Mutational analysis of a minibinder against an RWD domain-containing protein

The target is an RWD domain-containing protein from Eubacteriales.

Target sequence: MTFSVSVIKEKSADPNFRVRVSIYSSSFYVKNAEVDVLRLPPRVSIRYPQEIESRLSDTDRKKLDLEILNKVVEYIMQTAEKSELNVTAFLGRKN

Starting binder sequence: MSEEEKEEIIEELKEEVKEVLEKKYGDALADFVIENIDEAKEQGVDPEDIIKFLSSILKKALSR

Co-folded model of the target and the binder:
């Protein structure tokens, strides 16, 4: 089973992320499903559409959860770097 | 590699990831990553997948 996961930047802002997920399995195929992720520190809530949730084993779901978490953390790191720059620029403008 | 060796690697990676994330991105992101990894361990996620995840995060956090 192969997962393809990416964060949809246009629909995502911490703590709410929209993630595009595709699943390639011998028994089923899901293309470009959208998954809602809410970062509730220290945890994350991942809401799968029924077409995914009803078809994944617990083991495969845990793997997908981790793949999603990886991409969300990567996106947060990239966004946090930009936010630090913006705060610094903002403070510089105000003297 | 034994399961005991994998567990030791995971704990070492967790400490490094926590320290780097706290310094560069703040306590909230570090706590978020560590707590979700602790939950993944309790739910029986394959230790090799945890190691790959933590190594990936650490590598990204140390490079700019």
């Amino acid at each position: 089973m192969t997962f393809s996961v990416s964060v949809i930047k246009e629909k995502s802002a911490d703590p709410n992320f929209r993630v595009r997920v595709s699943i390639y399995s011998s028994s089923f195929y899901v293309k470009n499903a959208e998954v809602d992720v809410l970062r509730l520190p220290p945890r994350v809530s991942i809401r799968y559409p029924q077409e995914i949730e009803s078809r994944l084993s617990d083991t495969d779901r845990k793997k997908l959860d981790l793949e999603i978490l990886n991409k969300v953390v990567e996106y947060i790191m990239q966004t946090a770097e930009k936010s630090e720059l913006n705060v610094t620029a903002f403070l510089g403008r105000k003297n | 590699m034994s399961e005991e060796e994998k567990e030791e690697i995971i704990e070492e990676l967790k400490e490094e990831v926590k320290e780097v994330l706290e310094k560069k991105y703040g306590d909230a992101l570090a706590d978020f990553v560590i707590e979700n990894i602790d939950e993944a361990k309790e739910q029986g996620v394959d230790p090799e997948d945890i190691i790959k995840f933590l190594s990936s995060i650490l590598k990204k956090a140390l490079s700019r």

All structures and effects described here are predictions from models, and none has been checked by experiment.

Round 1 makes D49->E in helix 3 of the binder, and the predicted effect is neutral. Aspartate only grazes target K63 and L66, and the longer glutamate grazes L66 alone. The starting sequence remains the best design so far.

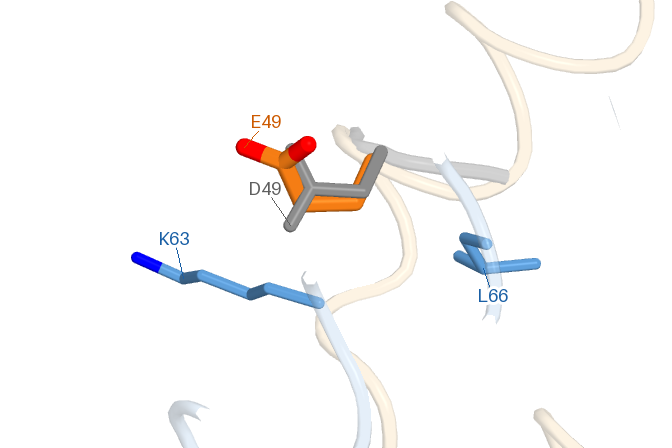
D49->E beside target K63 and L66, with the old side chain in gray, the new one in orange and target residues in blue. Only one of the repeated predictions is pictured each time, with dashes for its possible hydrogen bonds; a bond that most other predictions lack is treated as absent in the text.

Round 2 makes Y25->F in helix 1, and the result is expected to be a stronger binder. Tyrosine lies against target M77, A80 and E81 and hydrogen-bonds to E81, whereas phenylalanine keeps only M77. Elsewhere, binder N36 gains contact with target V44, and binder R64 with target E81, which may outweigh the lost bond. The mutation is carried forward.

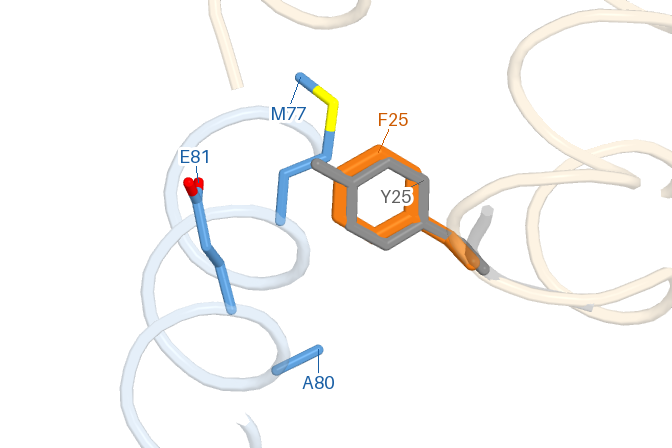
Y25->F beside target M77, A80 and E81.

In round 3, R64->Y at the binder's C-terminus leaves predicted binding about the same. Tyrosine trades the salt bridge to target E81 for packing against M77 and Q78 and a hydrogen bond to Q78, while binder N36 loses its packing on target V44. These changes appear to cancel, and R64 stays.

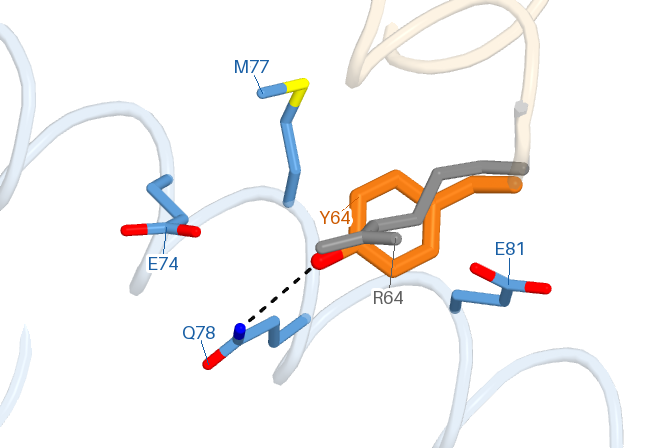
R64->Y near target E74, M77, Q78 and E81.

Round 4 introduces F32->Y in helix 2, with a strongly negative predicted effect. Phenylalanine contacts target R39, R43, V44, L69 and V73, but tyrosine retains only V44 and L69. The added hydroxyl may be hard to accommodate among these nonpolar side chains and arginine stems. F32 is retained.

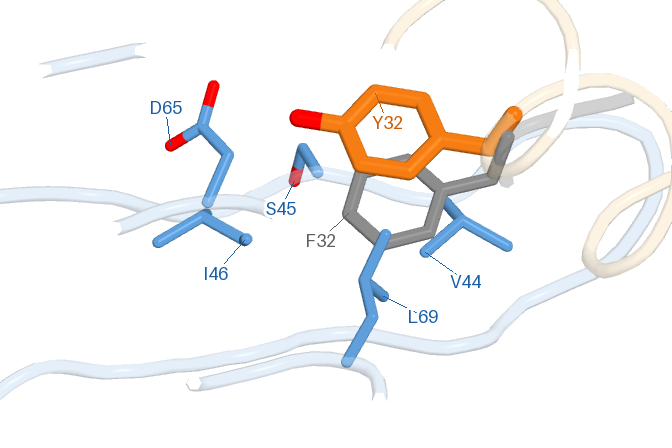
F32->Y near target V44, S45, I46, D65 and L69, with the old binder overlaid on the new pose.

Round 5 combines F25->I and D49->A, and the variant is expected to be a weaker binder. Isoleucine scarcely reaches target M77, and alanine has no lasting contact. The binder shifts, gaining contacts with target R39, T59 and K62, but its F32 and V33 both lose target V73, and F32 also loses R39. Neither mutation can be blamed alone, and both are dropped.

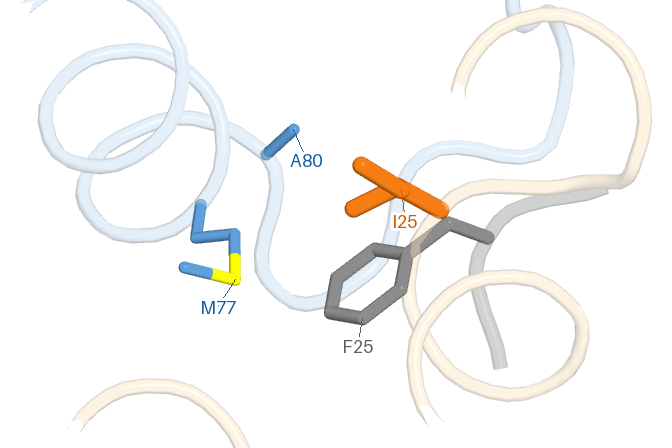
F25->I beside target M77 and A80.

For A61->L in helix 3, tested in round 6, the predicted effect is negative. Leucine rests against target M77, which alanine only brushes, while binder N36 loses its packing on target V44. The contacts do not clearly explain the decline, and A61 stays.

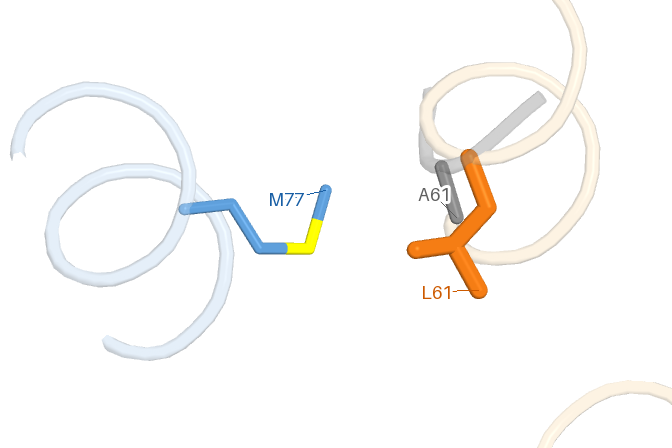
A61->L beside target M77.

Round 7 places I50->Y in helix 3 and is expected to give a weaker binder. Both residues only skim target L66, so the interface offers no explanation. The larger, more polar ring might disturb the binder's own packing, and the mutation is discarded.

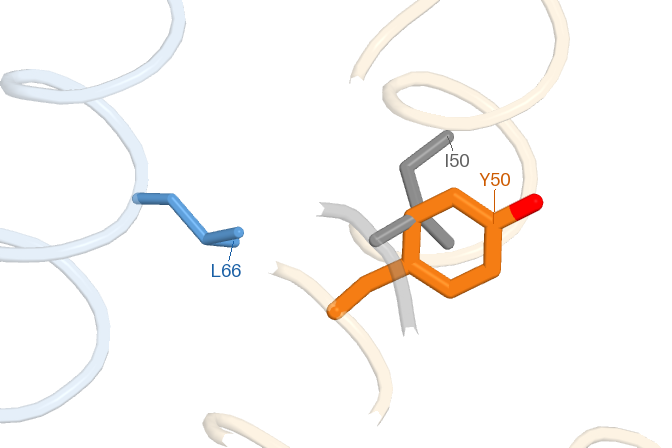
I50->Y beside target L66.

In round 8, Q43->D in helix 2 has a neutral predicted effect. Aspartate keeps the backbone hydrogen bond with target K62 and adds packing against it. Contacts gained elsewhere with target E81 and R43 come with lost packing on V44. The binder keeps Q43.

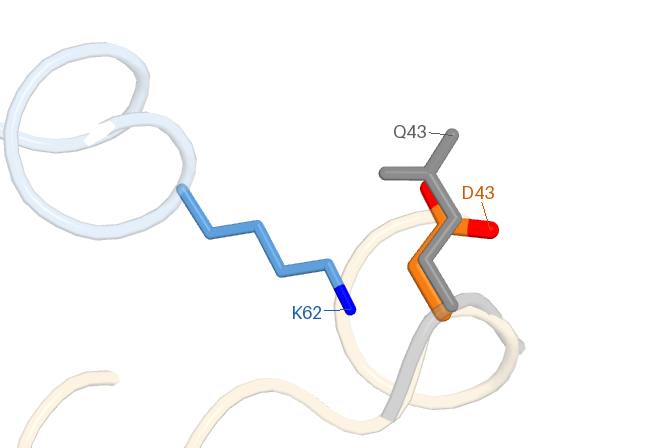
Q43->D beside target K62.

Round 9 pairs F25->S with A61->L, and the predicted effect is negative. Serine gives up target M77 and hydrogen-bonds to target R39, while leucine takes up contact with M77. The binder moves, separating its F32 from target V73 and breaking the backbone bond between its Q43 and target K62. Because A61->L is unfavorable alone, the role of serine is uncertain. Neither mutation is kept.

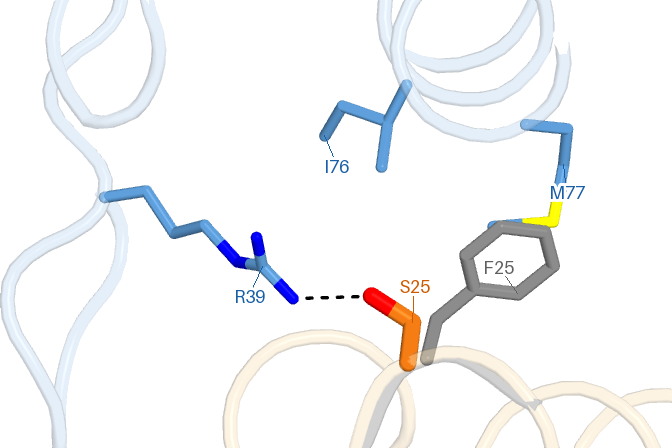
F25->S near target R39, I76 and M77, with the old binder overlaid on the new pose.

Predicted binding is essentially unchanged by D31->I in round 10. Neither the charged nor the hydrophobic residue at this helix 2 position makes a stable target contact, which probably explains the indifference. D31 stays.

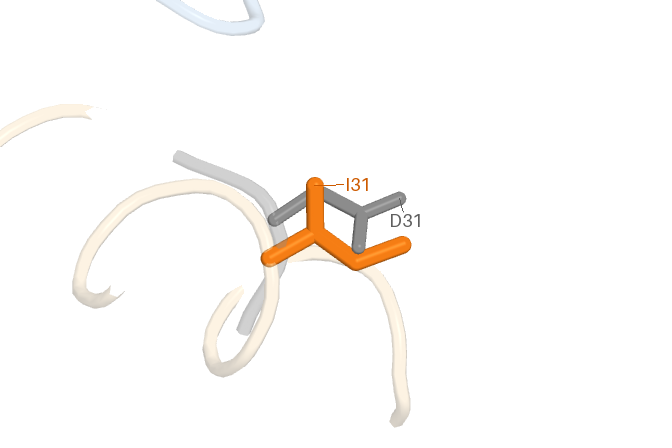
D31->I, with no target residue near enough to draw.

With N36->W in helix 2, the round 11 design is expected to be a weaker binder. Asparagine hydrogen-bonds to the target backbone at P42 and V44. Tryptophan forfeits both bonds and lies against target V44, I46, D65 and L69, while binder L29 gains target V73. Extra packing apparently cannot replace an amide paired with the target loop, and N36 is retained.

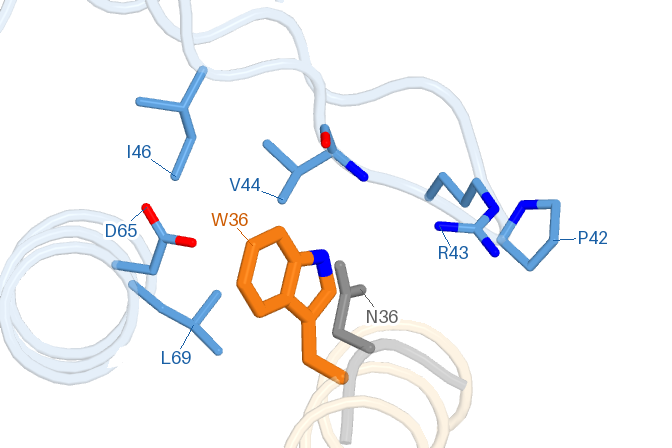
N36->W among target P42, R43, V44, I46, D65 and L69.

Round 12 makes A40->F, one turn further along helix 2, and the predicted effect is positive. Alanine has no consistent contact, whereas phenylalanine reaches D65, L66 and L69 on the target helix, probably covering nonpolar surface that was left open. Binder D49 also gains a salt bridge to target K63, although binder N36 loses target L69. This variant, carrying F25 and F40, becomes the best design so far.

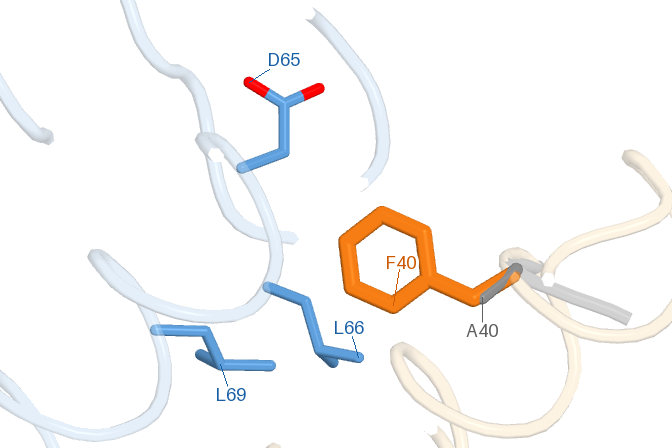
A40->F beside target D65, L66 and L69.

In round 13, I37->V in helix 2 is expected to give neither a stronger nor a weaker binder. The shorter side chain loses only a marginal contact with target L66, and binder N36 regains target L69. I37 stays.

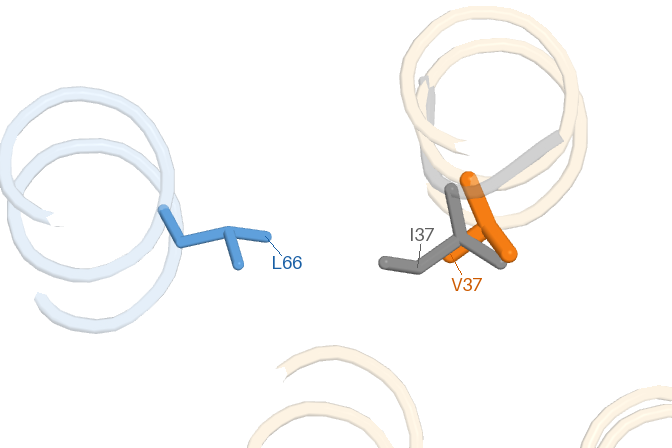
I37->V near target L66.

Round 14 tests K60->L in helix 3, with a neutral predicted effect. Lysine forms a hydrogen bond with target N70 and a salt bridge with E74. Leucine can form neither, but its packing against target E74 and M77 seems to compensate. The mutation is not adopted.

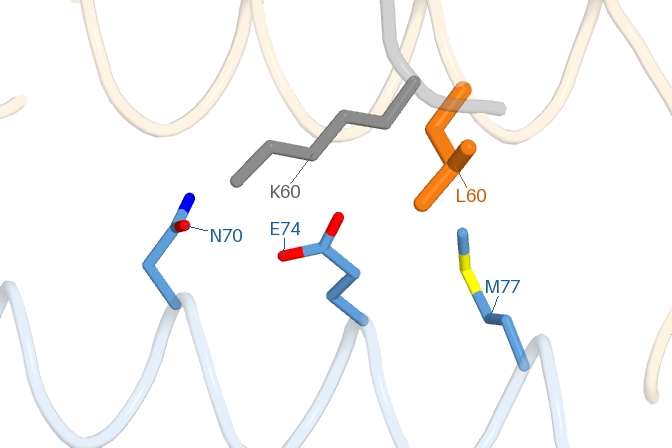
K60->L near target N70, E74 and M77.

The predicted effect of Q43->R in round 15 is also neutral. The backbone hydrogen bond with target K62 persists, and the new arginine adds a salt bridge to target D65. That pairing may only repay the cost of removing water from the charges, and Q43 stays.

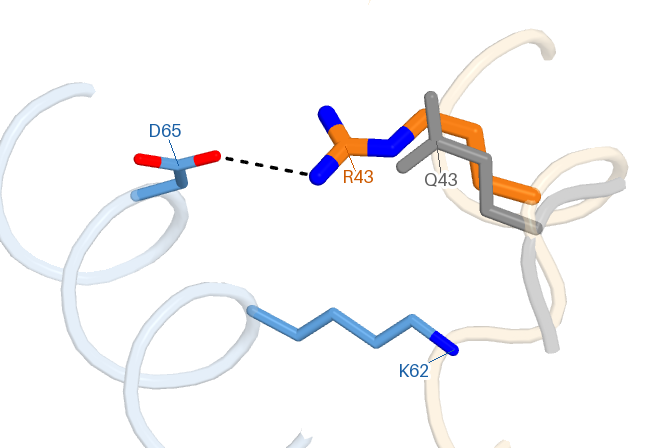
Q43->R beside target K62 and D65.

Round 16 makes E35->W in helix 2, and predicted binding holds level. Glutamate rests on target P42, and tryptophan extends the contact to target R43. The added bulk seems to bring little here, so E35 is retained.

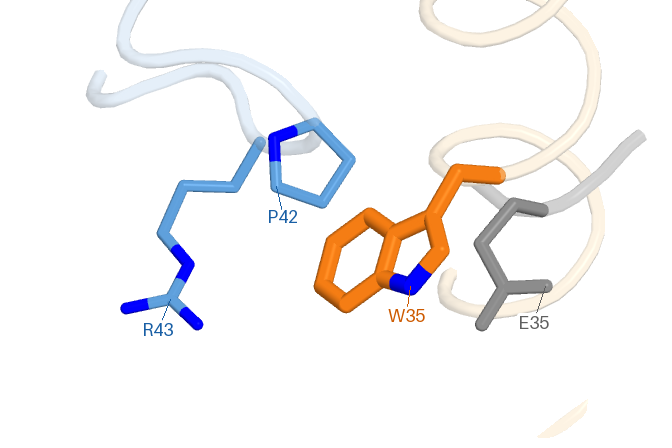
E35->W beside target P42 and R43.

Round 17 combines F32->W and Q43->E, and the design is expected to be a much stronger binder. Tryptophan keeps target R39, V44 and L69, loses R43 and V73, and adds a hydrogen bond to the backbone of target L40. Its ring NH may be placed to find a partner where the tyrosine hydroxyl of round 4 finds none. Binder E43 keeps the backbone bond with target K62 and forms a salt bridge with target R43.

Nearby, binder N36 gains a backbone-to-backbone bond with target P42 and packing on L69, while binder F40 exchanges target L69 for R43. Both mutations add polar links to the same target loop, but neither is tested alone, so the credit cannot be divided. Both are kept.

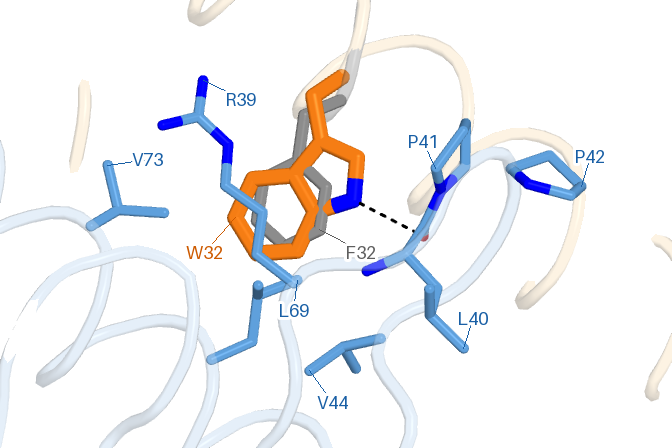
F32->W among target R39, L40, P41, P42, V44, L69 and V73.

The best design overall carries Y25->F, F32->W, A40->F and Q43->E. It is expected to be a much stronger binder than the starting design, and its interface is modelled with confidence.

Final binder sequence: MSEEEKEEIIEELKEEVKEVLEKKFGDALADWVIENIDEFKEEGVDPEDIIKFLSSILKKALSR

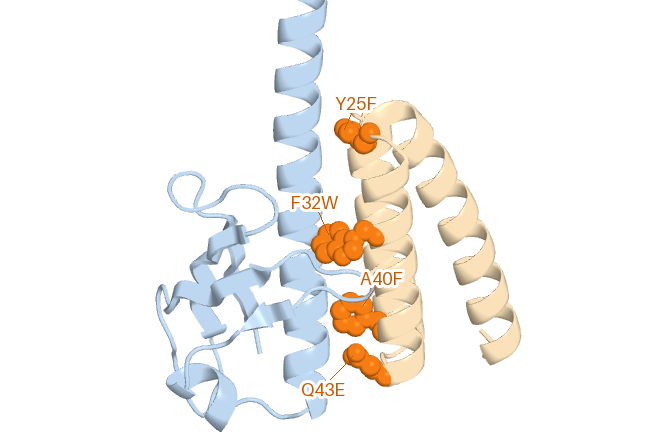
The final complex, with the target in pale blue, the binder in pale orange and the mutated side chains as orange spheres.

The predictions favor a binder that engages both the target loop from R39 to V44 and the helical surface from K62 to E81. At the loop, they favor a small amide at binder position 36 for backbone hydrogen bonds, together with the combination of tryptophan at 32 and glutamate at 43. Along the helical surface, they favor phenylalanine at binder position 40, against target D65 and L66, and at position 25, against target M77 and A80. Binder L29, V33, F53 and I57 supply further hydrophobic packing across target L66, L69, V73 and I76, although none is varied.

The predictions disfavor tyrosine at binder position 32 or 50, tryptophan at 36, leucine at 61, and both double mutations that remove the ring at 25. The single substitutions tried at 31, 35, 37, 43, 49, 60 and 64 make little difference. Added bulk or an extra salt bridge is therefore no guarantee of stronger predicted binding, and the favored designs cover the target's nonpolar helix while keeping the hydrogen bonds to its loop backbone.